# Fitting a nanobody to a helical face of UlaD

How can a binder grip a surface where greasy side chains lie among charged ones? Covering nonpolar atoms is favorable, but stripping water from a charge is costly unless a partner replaces it. Helices and loops pose this problem on the target here, Escherichia coli 3-keto-L-gulonate-6-phosphate decarboxylase UlaD.

Target sequence: MSLPMLQVALDNQTMDSAYETTRLIAEEVDIIEVGTILCVGEGVRAVRDLKALYPHKIVLADAKIADAGKILSRMCFEANADWVTVICCADINTAKGALDVAKEFNGDVQIELTGYWTWEQAQQWRDAGIQQVVYHRSRDAQAAGVAWGEADITAIKRLSDMGFKVTVTGGLALEDLPLFKGIPIHVFIAGRSIRDAASPVEAARQFKRSIAELWG

Starting nanobody: EVQLVESGGGLVQPGRSLTLSCAASGFTGDPLFVGWYRQAPGKQRELVAAILRGLIFYADSVKGRFTISRDNAKNSIYLQMNSLRPEDTALYYCAIVLRPLTSSGGYRYYTYWGQGTQVTVSS

A model of the two together, with the target as the first chain:
């Protein structure tokens, strides 16, 4: 089983702010995410610039594509994104269109599971050839301060059993990682737990060490 | 054909200085990015310094000690390395990013690399 990768989300409004983060920790992570806020604030040039700076890292455009899947994904992939996101509420043909473009660029598509989705939709994504999903804790659970629970673990296991490579996100802290032991997690996304730490570099290294201990 | 040739590496004592040069040729237009990267034994390649459309970026580990510059007339990219430390020991690569026309009729950004020049900082 491959070790889970570590991803940092750049939810900055500007490139200057994003560079302050990447200067410190880009080399400590496997995946650099151009967050949705940064996509809106700087456009696909954020993807272009970060991939140019860090050509050896995976660069994900968290565009949350909802419509116009071929057009929007092409803009990201022409800027050298490795992966793009499609929001789970999008029509299946939007996801299929984005996946067709991704194949032209040797890239990939993730379905972002933000909001309502159904297991019937998940089967449609698998049938369409989608390989990756991003699992969030529900918005209500996060707002209420509810910790990761059995329902989350069960859903993540079921997605993995369907053949998806599952990314886990949503207020993830270092202490949460043992809850996922034994599940073939593809990616862990850490945000504030790394960026707001006293030493972001050491925080990222602690995540990598814990991942290696738990899945190694 | 795009070619990048690095020079100026060598063996130096801690605290000394080196200037790396990169001669770039085989293209037209202005590169989107120019930069220096390094790879130490057993480690992944990492960014050292870059010029991004007039903005200058440095990795935190070299800020204040290294200076990147370019001469557009000569298509040359320089890295002045001052106060060298043993942890600066690495193979140093010059890189540029261009947007050439692809064989399929579109445009895509490509990173082009030199062969590298070795810098060794040792007592």

Every structure and binding outcome here is computed, not measured. Numbering is sequential along each chain rather than by an antibody scheme. Each step mutates the baseline, the best design so far.

## Step 1: p.Phe57Met and p.Tyr107Ser

Problem: Imagine the starting binder with p.Phe57Met in CDR2 and p.Tyr107Ser in CDR3. How does its affinity compare?

Solution: Predicted affinity is higher, and both mutations are kept. The starting binder has no reliably modelled placement, whereas Met57 now rests against target Tyr19 and Leu53, and Ser107 grazes target Glu78. Flexible methionine may suit that nonpolar patch, but neither mutation can be credited alone.

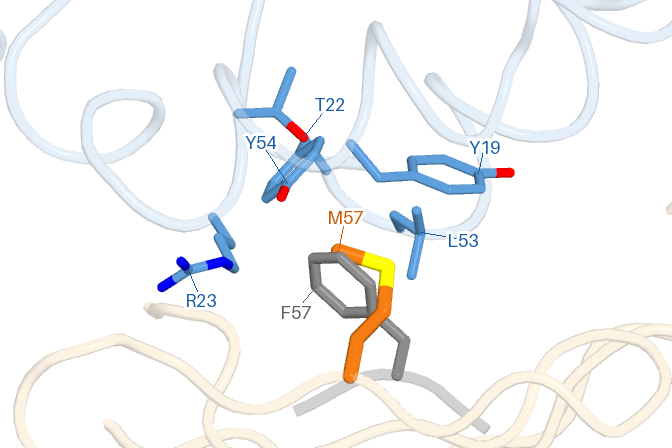
p.Phe57Met, old side chain gray and new orange, with target residues including Tyr19, Arg23 and Leu53 in blue. Each close-up shows one of several predicted models, with close polar atoms joined by dashes; some don't hold up in repeat predictions, and the text doesn't count them.

## Step 2: p.Met57Leu and p.Arg108His

Problem: How does binding shift, if at all, with p.Met57Leu in CDR2 and p.Arg108His in CDR3?

Solution: Predicted binding shifts sharply downward, so the baseline stays. There, Met57 contacts target Tyr19 and Leu53, while Arg108 hydrogen-bonds to target Asn80 and lies against target Phe105. The variant cannot be placed with confidence. Both replacements have less reach, and either could be responsible.

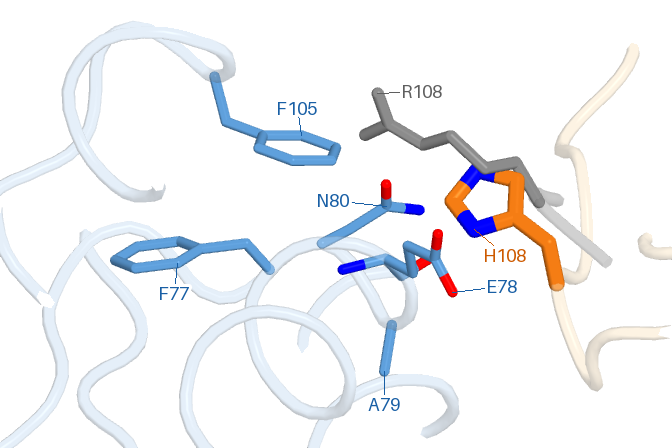
p.Arg108His with target Glu78, Asn80 and Phe105.

## Step 3: p.Ser103Pro

Problem: What is the effect of p.Ser103Pro in CDR3?

Solution: Neutral, as predicted binding goes, and serine stays. Neither residue touches the target consistently, and the loop appears to tolerate proline's stiffer backbone without benefiting.

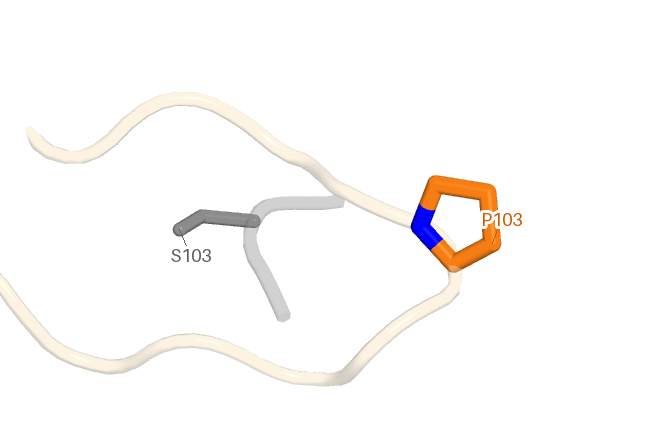
p.Ser103Pro, with the old binder overlaid on the new pose and no target residue near enough to draw.

## Step 4: p.Ala50Met

Problem: Would the CDR2 variant p.Ala50Met bind less well than the baseline?

Solution: Yes, it is predicted to bind far less well and is dropped. Binder Ala50 just brushes target Leu53, but with methionine no dependable binding arrangement emerges. There may be room for only a small side chain.

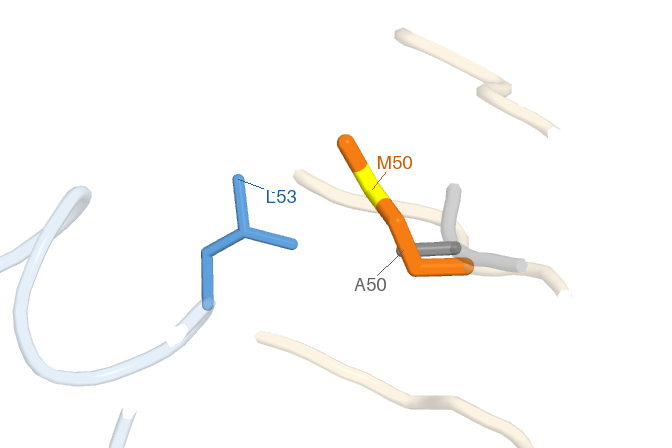
p.Ala50Met with target Leu53.

## Step 5: p.Val97Gln

Problem: Imagine changing the baseline only by p.Val97Gln in CDR3. How does affinity compare?

Solution: Computed affinity is higher, so glutamine is carried forward. Both residues sit against target Ala52. Elsewhere, binder Arg108 gains packing against target Asn80, while binder Leu32 leaves target Arg48. Glutamine's amide shows no new hydrogen bond to the target, so the contacts do not clearly explain the gain.

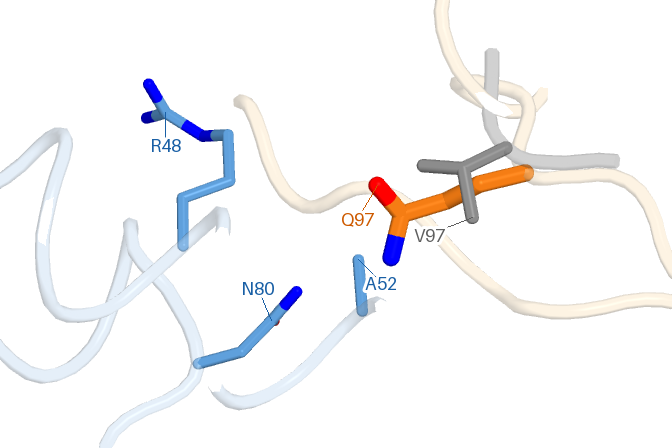
p.Val97Gln with target Arg48, Ala52 and Asn80.

## Step 6: p.Leu55Phe

Problem: Does binding shift with p.Leu55Phe in CDR2?

Solution: Modelled binding hardly shifts, and leucine stays. Either side chain leans on target Tyr19, suggesting that a nonpolar partner need not be aromatic. The binder also regains its Leu32 contact with target Arg48 but loses its Arg108 packing against target Asn80.

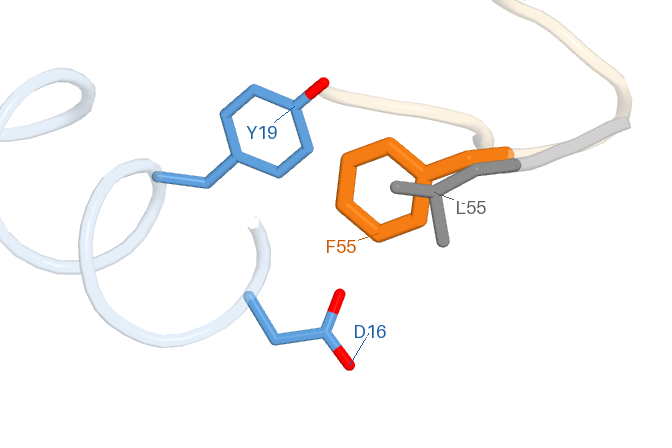
p.Leu55Phe with target Asp16 and Tyr19.

## Step 7: p.Tyr58Gln

Problem: What verdict describes the effect of p.Tyr58Gln in CDR2?

Solution: Neutral is the prediction, leaving the baseline unchanged. Both residues only skim target Arg23. Binder Leu32 and Ser107 gain contacts while binder Tyr37, Gln44 and Leu55 lose some, and these changes may cancel.

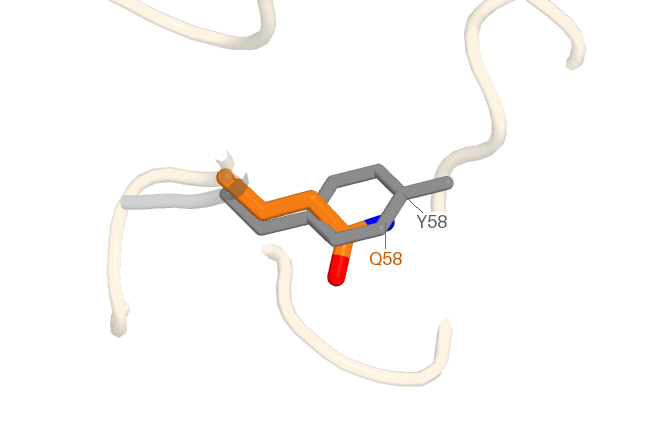
p.Tyr58Gln, with no target residue close enough to show.

## Step 8: p.Phe33Ile

Problem: Would p.Phe33Ile in CDR1 weaken binding?

Solution: No, this variant is expected to bind better and becomes the baseline. Isoleucine covers target Ala52 and Leu53, as phenylalanine does. In addition, binder Leu32 now meets target Arg48 and Ala52, and binder Tyr37 reaches target His56. Removing the bulky ring may let these residues settle closer.

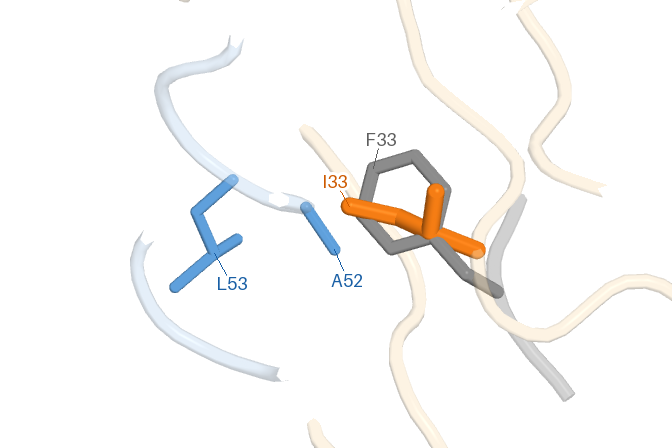
p.Phe33Ile with target Ala52 and Leu53.

## Step 9: p.Leu32Asn

Problem: Suppose the only difference from the baseline is p.Leu32Asn in CDR1. How does affinity compare?

Solution: Predicted affinity is lower, so leucine stays. Leucine presses against target Arg48 and Ala52, whereas asparagine scarcely reaches the alanine. Binder Tyr37 also loses its hydrogen bond to the target's Ala52 backbone and its packing against target Leu53. A polar amide probably matches the nonpolar atoms here less well.

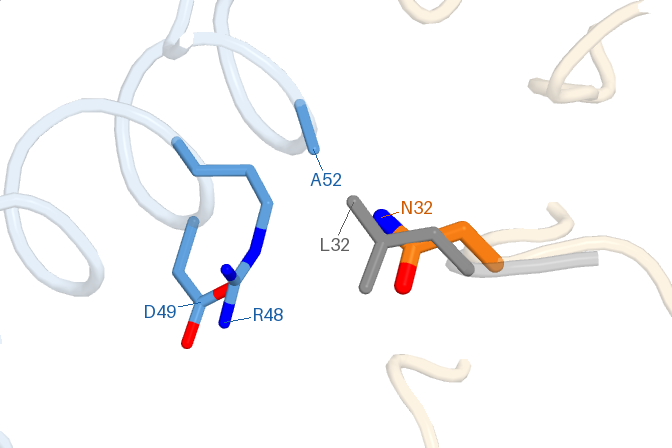
p.Leu32Asn with target Arg48, Asp49 and Ala52.

## Step 10: p.Arg53Gly and p.Gln97Val

Problem: Which way, if any, does binding shift with p.Arg53Gly in CDR2 and p.Gln97Val in CDR3?

Solution: Computed binding stays about level, and neither is kept. Glycine gives up binder Arg53's packing and salt bridge with target Asp49, but also removes a positive charge near target Arg45 and Arg48. Valine preserves glutamine's contact with target Ala52. Binder Tyr37 and Met57 lose some contacts without an evident net cost.

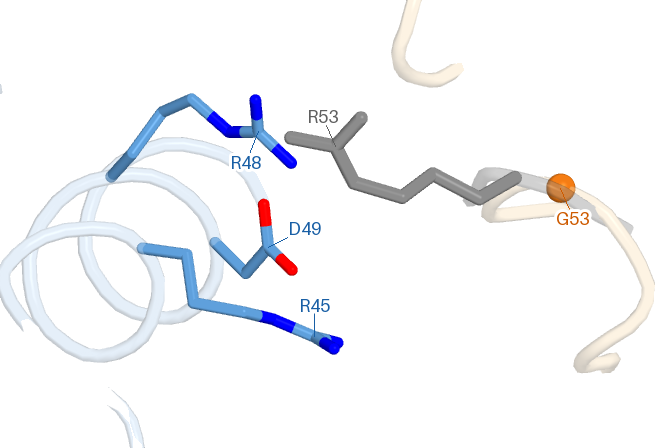
p.Arg53Gly in the double mutant, with target Arg45, Arg48 and Asp49.

## Step 11: p.Arg53Gly

Problem: What is the effect of p.Arg53Gly alone?

Solution: Neutral, by prediction, so arginine stays. Glycine makes no lasting contact, and losing attraction to target Asp49 plausibly offsets relief from the target's nearby arginines. Elsewhere, binder Arg108 gains a hydrogen bond to the backbone of target Phe105, and binder Asp60 loses its salt bridge to target Arg23. Comparison with step 10 suggests that glutamine and valine serve similarly at binder position 97 in this background.

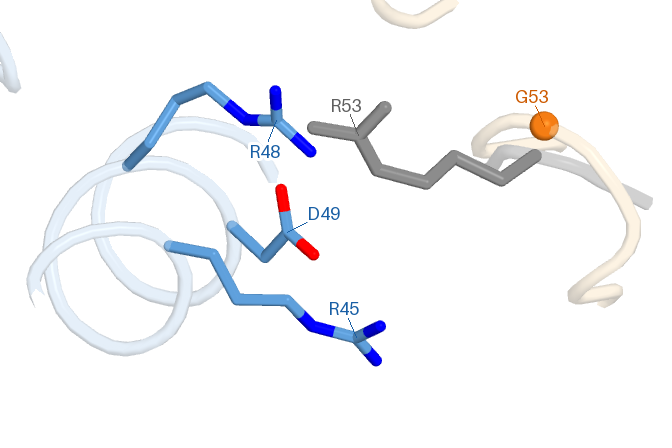
p.Arg53Gly alone, with target Arg45, Arg48 and Asp49.

## Step 12: p.Ile33Ala and p.Gln97Val

Problem: Would a variant with p.Ile33Ala in CDR1 and p.Gln97Val in CDR3 bind less well?

Solution: No, it is predicted to bind slightly better, and both are kept. Alanine trades isoleucine's packing against target Ala52 and Leu53 for a faint touch on Ala52. Binder position 97 still contacts that target alanine, but binder Leu32 no longer does. These thinner contacts do not explain the gain, which belongs to the pair.

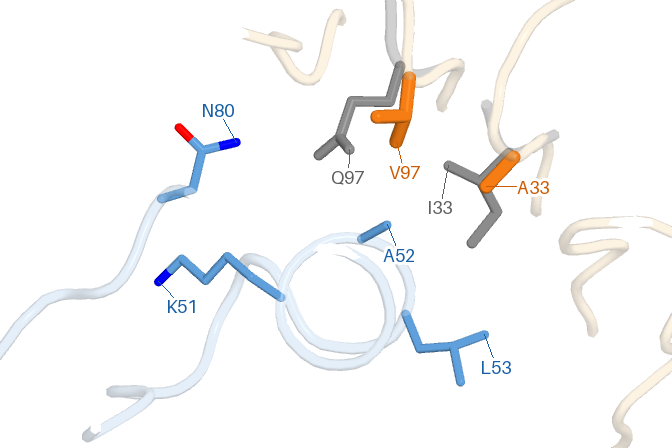
p.Ile33Ala and p.Gln97Val with target Lys51, Ala52, Leu53 and Asn80.

## Step 13: p.Ala33Leu and p.Leu55Phe

Problem: Imagine the baseline with p.Ala33Leu in CDR1 and p.Leu55Phe in CDR2. How does affinity compare?

Solution: Modelled affinity is slightly higher, and both are carried forward. Leu33 restores packing against target Ala52 and Leu53, while Phe55 keeps leucine's contact with target Tyr19. The neutral result in step 6 points toward Leu33, but the background differs, so this remains an inference.

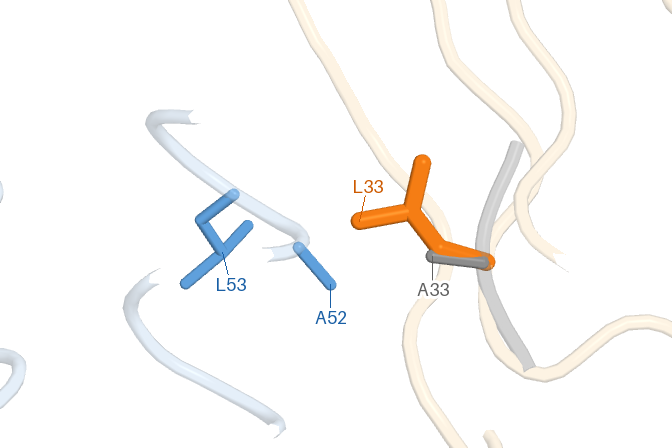
p.Ala33Leu with target Ala52 and Leu53.

## Step 14: p.Thr111Leu

Problem: How, if at all, does p.Thr111Leu in CDR3 shift binding?

Solution: No appreciable shift is predicted, and threonine stays. Leucine turns a glancing contact with target Pro55 into fuller nonpolar packing. Meanwhile, binder Arg53 loses its packing and salt bridge with target Asp49, along with its proximity to target Arg45. Gains and losses may balance.

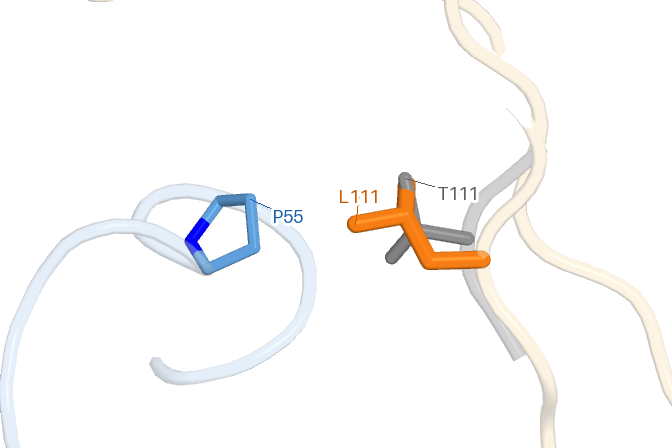
p.Thr111Leu with target Pro55.

## What this target wants

The best design comes from step 13 and carries p.Phe33Leu, p.Leu55Phe, p.Phe57Met and p.Tyr107Ser. Its interface is confidently modelled, and it is predicted to bind far better than the start.

Final sequence: EVQLVESGGGLVQPGRSLTLSCAASGFTGDPLLVGWYRQAPGKQRELVAAILRGFIMYADSVKGRFTISRDNAKNSIYLQMNSLRPEDTALYYCAIVLRPLTSSGGSRYYTYWGQGTQVTVSS

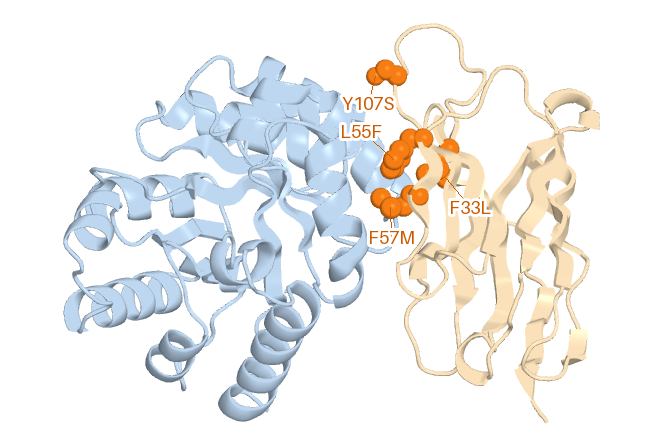
The final complex, target pale blue and binder pale orange, with side chains that differ from the start as orange spheres.

The predictions favor nonpolar cover for target Tyr19, Ala52 and Leu53, supplied by binder Met57, leucine or phenylalanine at 55, and an aliphatic residue rather than a ring at 33. Beside these, they favor binder Leu32 against target Arg48.

Polar contacts surround this patch in the model. Binder Arg108 hydrogen-bonds to target Asn80 while lying against target Glu78 and Phe105. The unmutated framework also takes part: Tyr37 hydrogen-bonds to the backbone of target Ala52 and Leu53, and Gln44 to target Lys57.

The predictions disfavor methionine's bulk at binder position 50, polar asparagine at 32, and Leu57 combined with His108. The mutations tried at 53, 58, 103 and 111 matter little, and the preference at 97 appears to depend on background. An extra contact or salt bridge is therefore best judged together with what happens around it.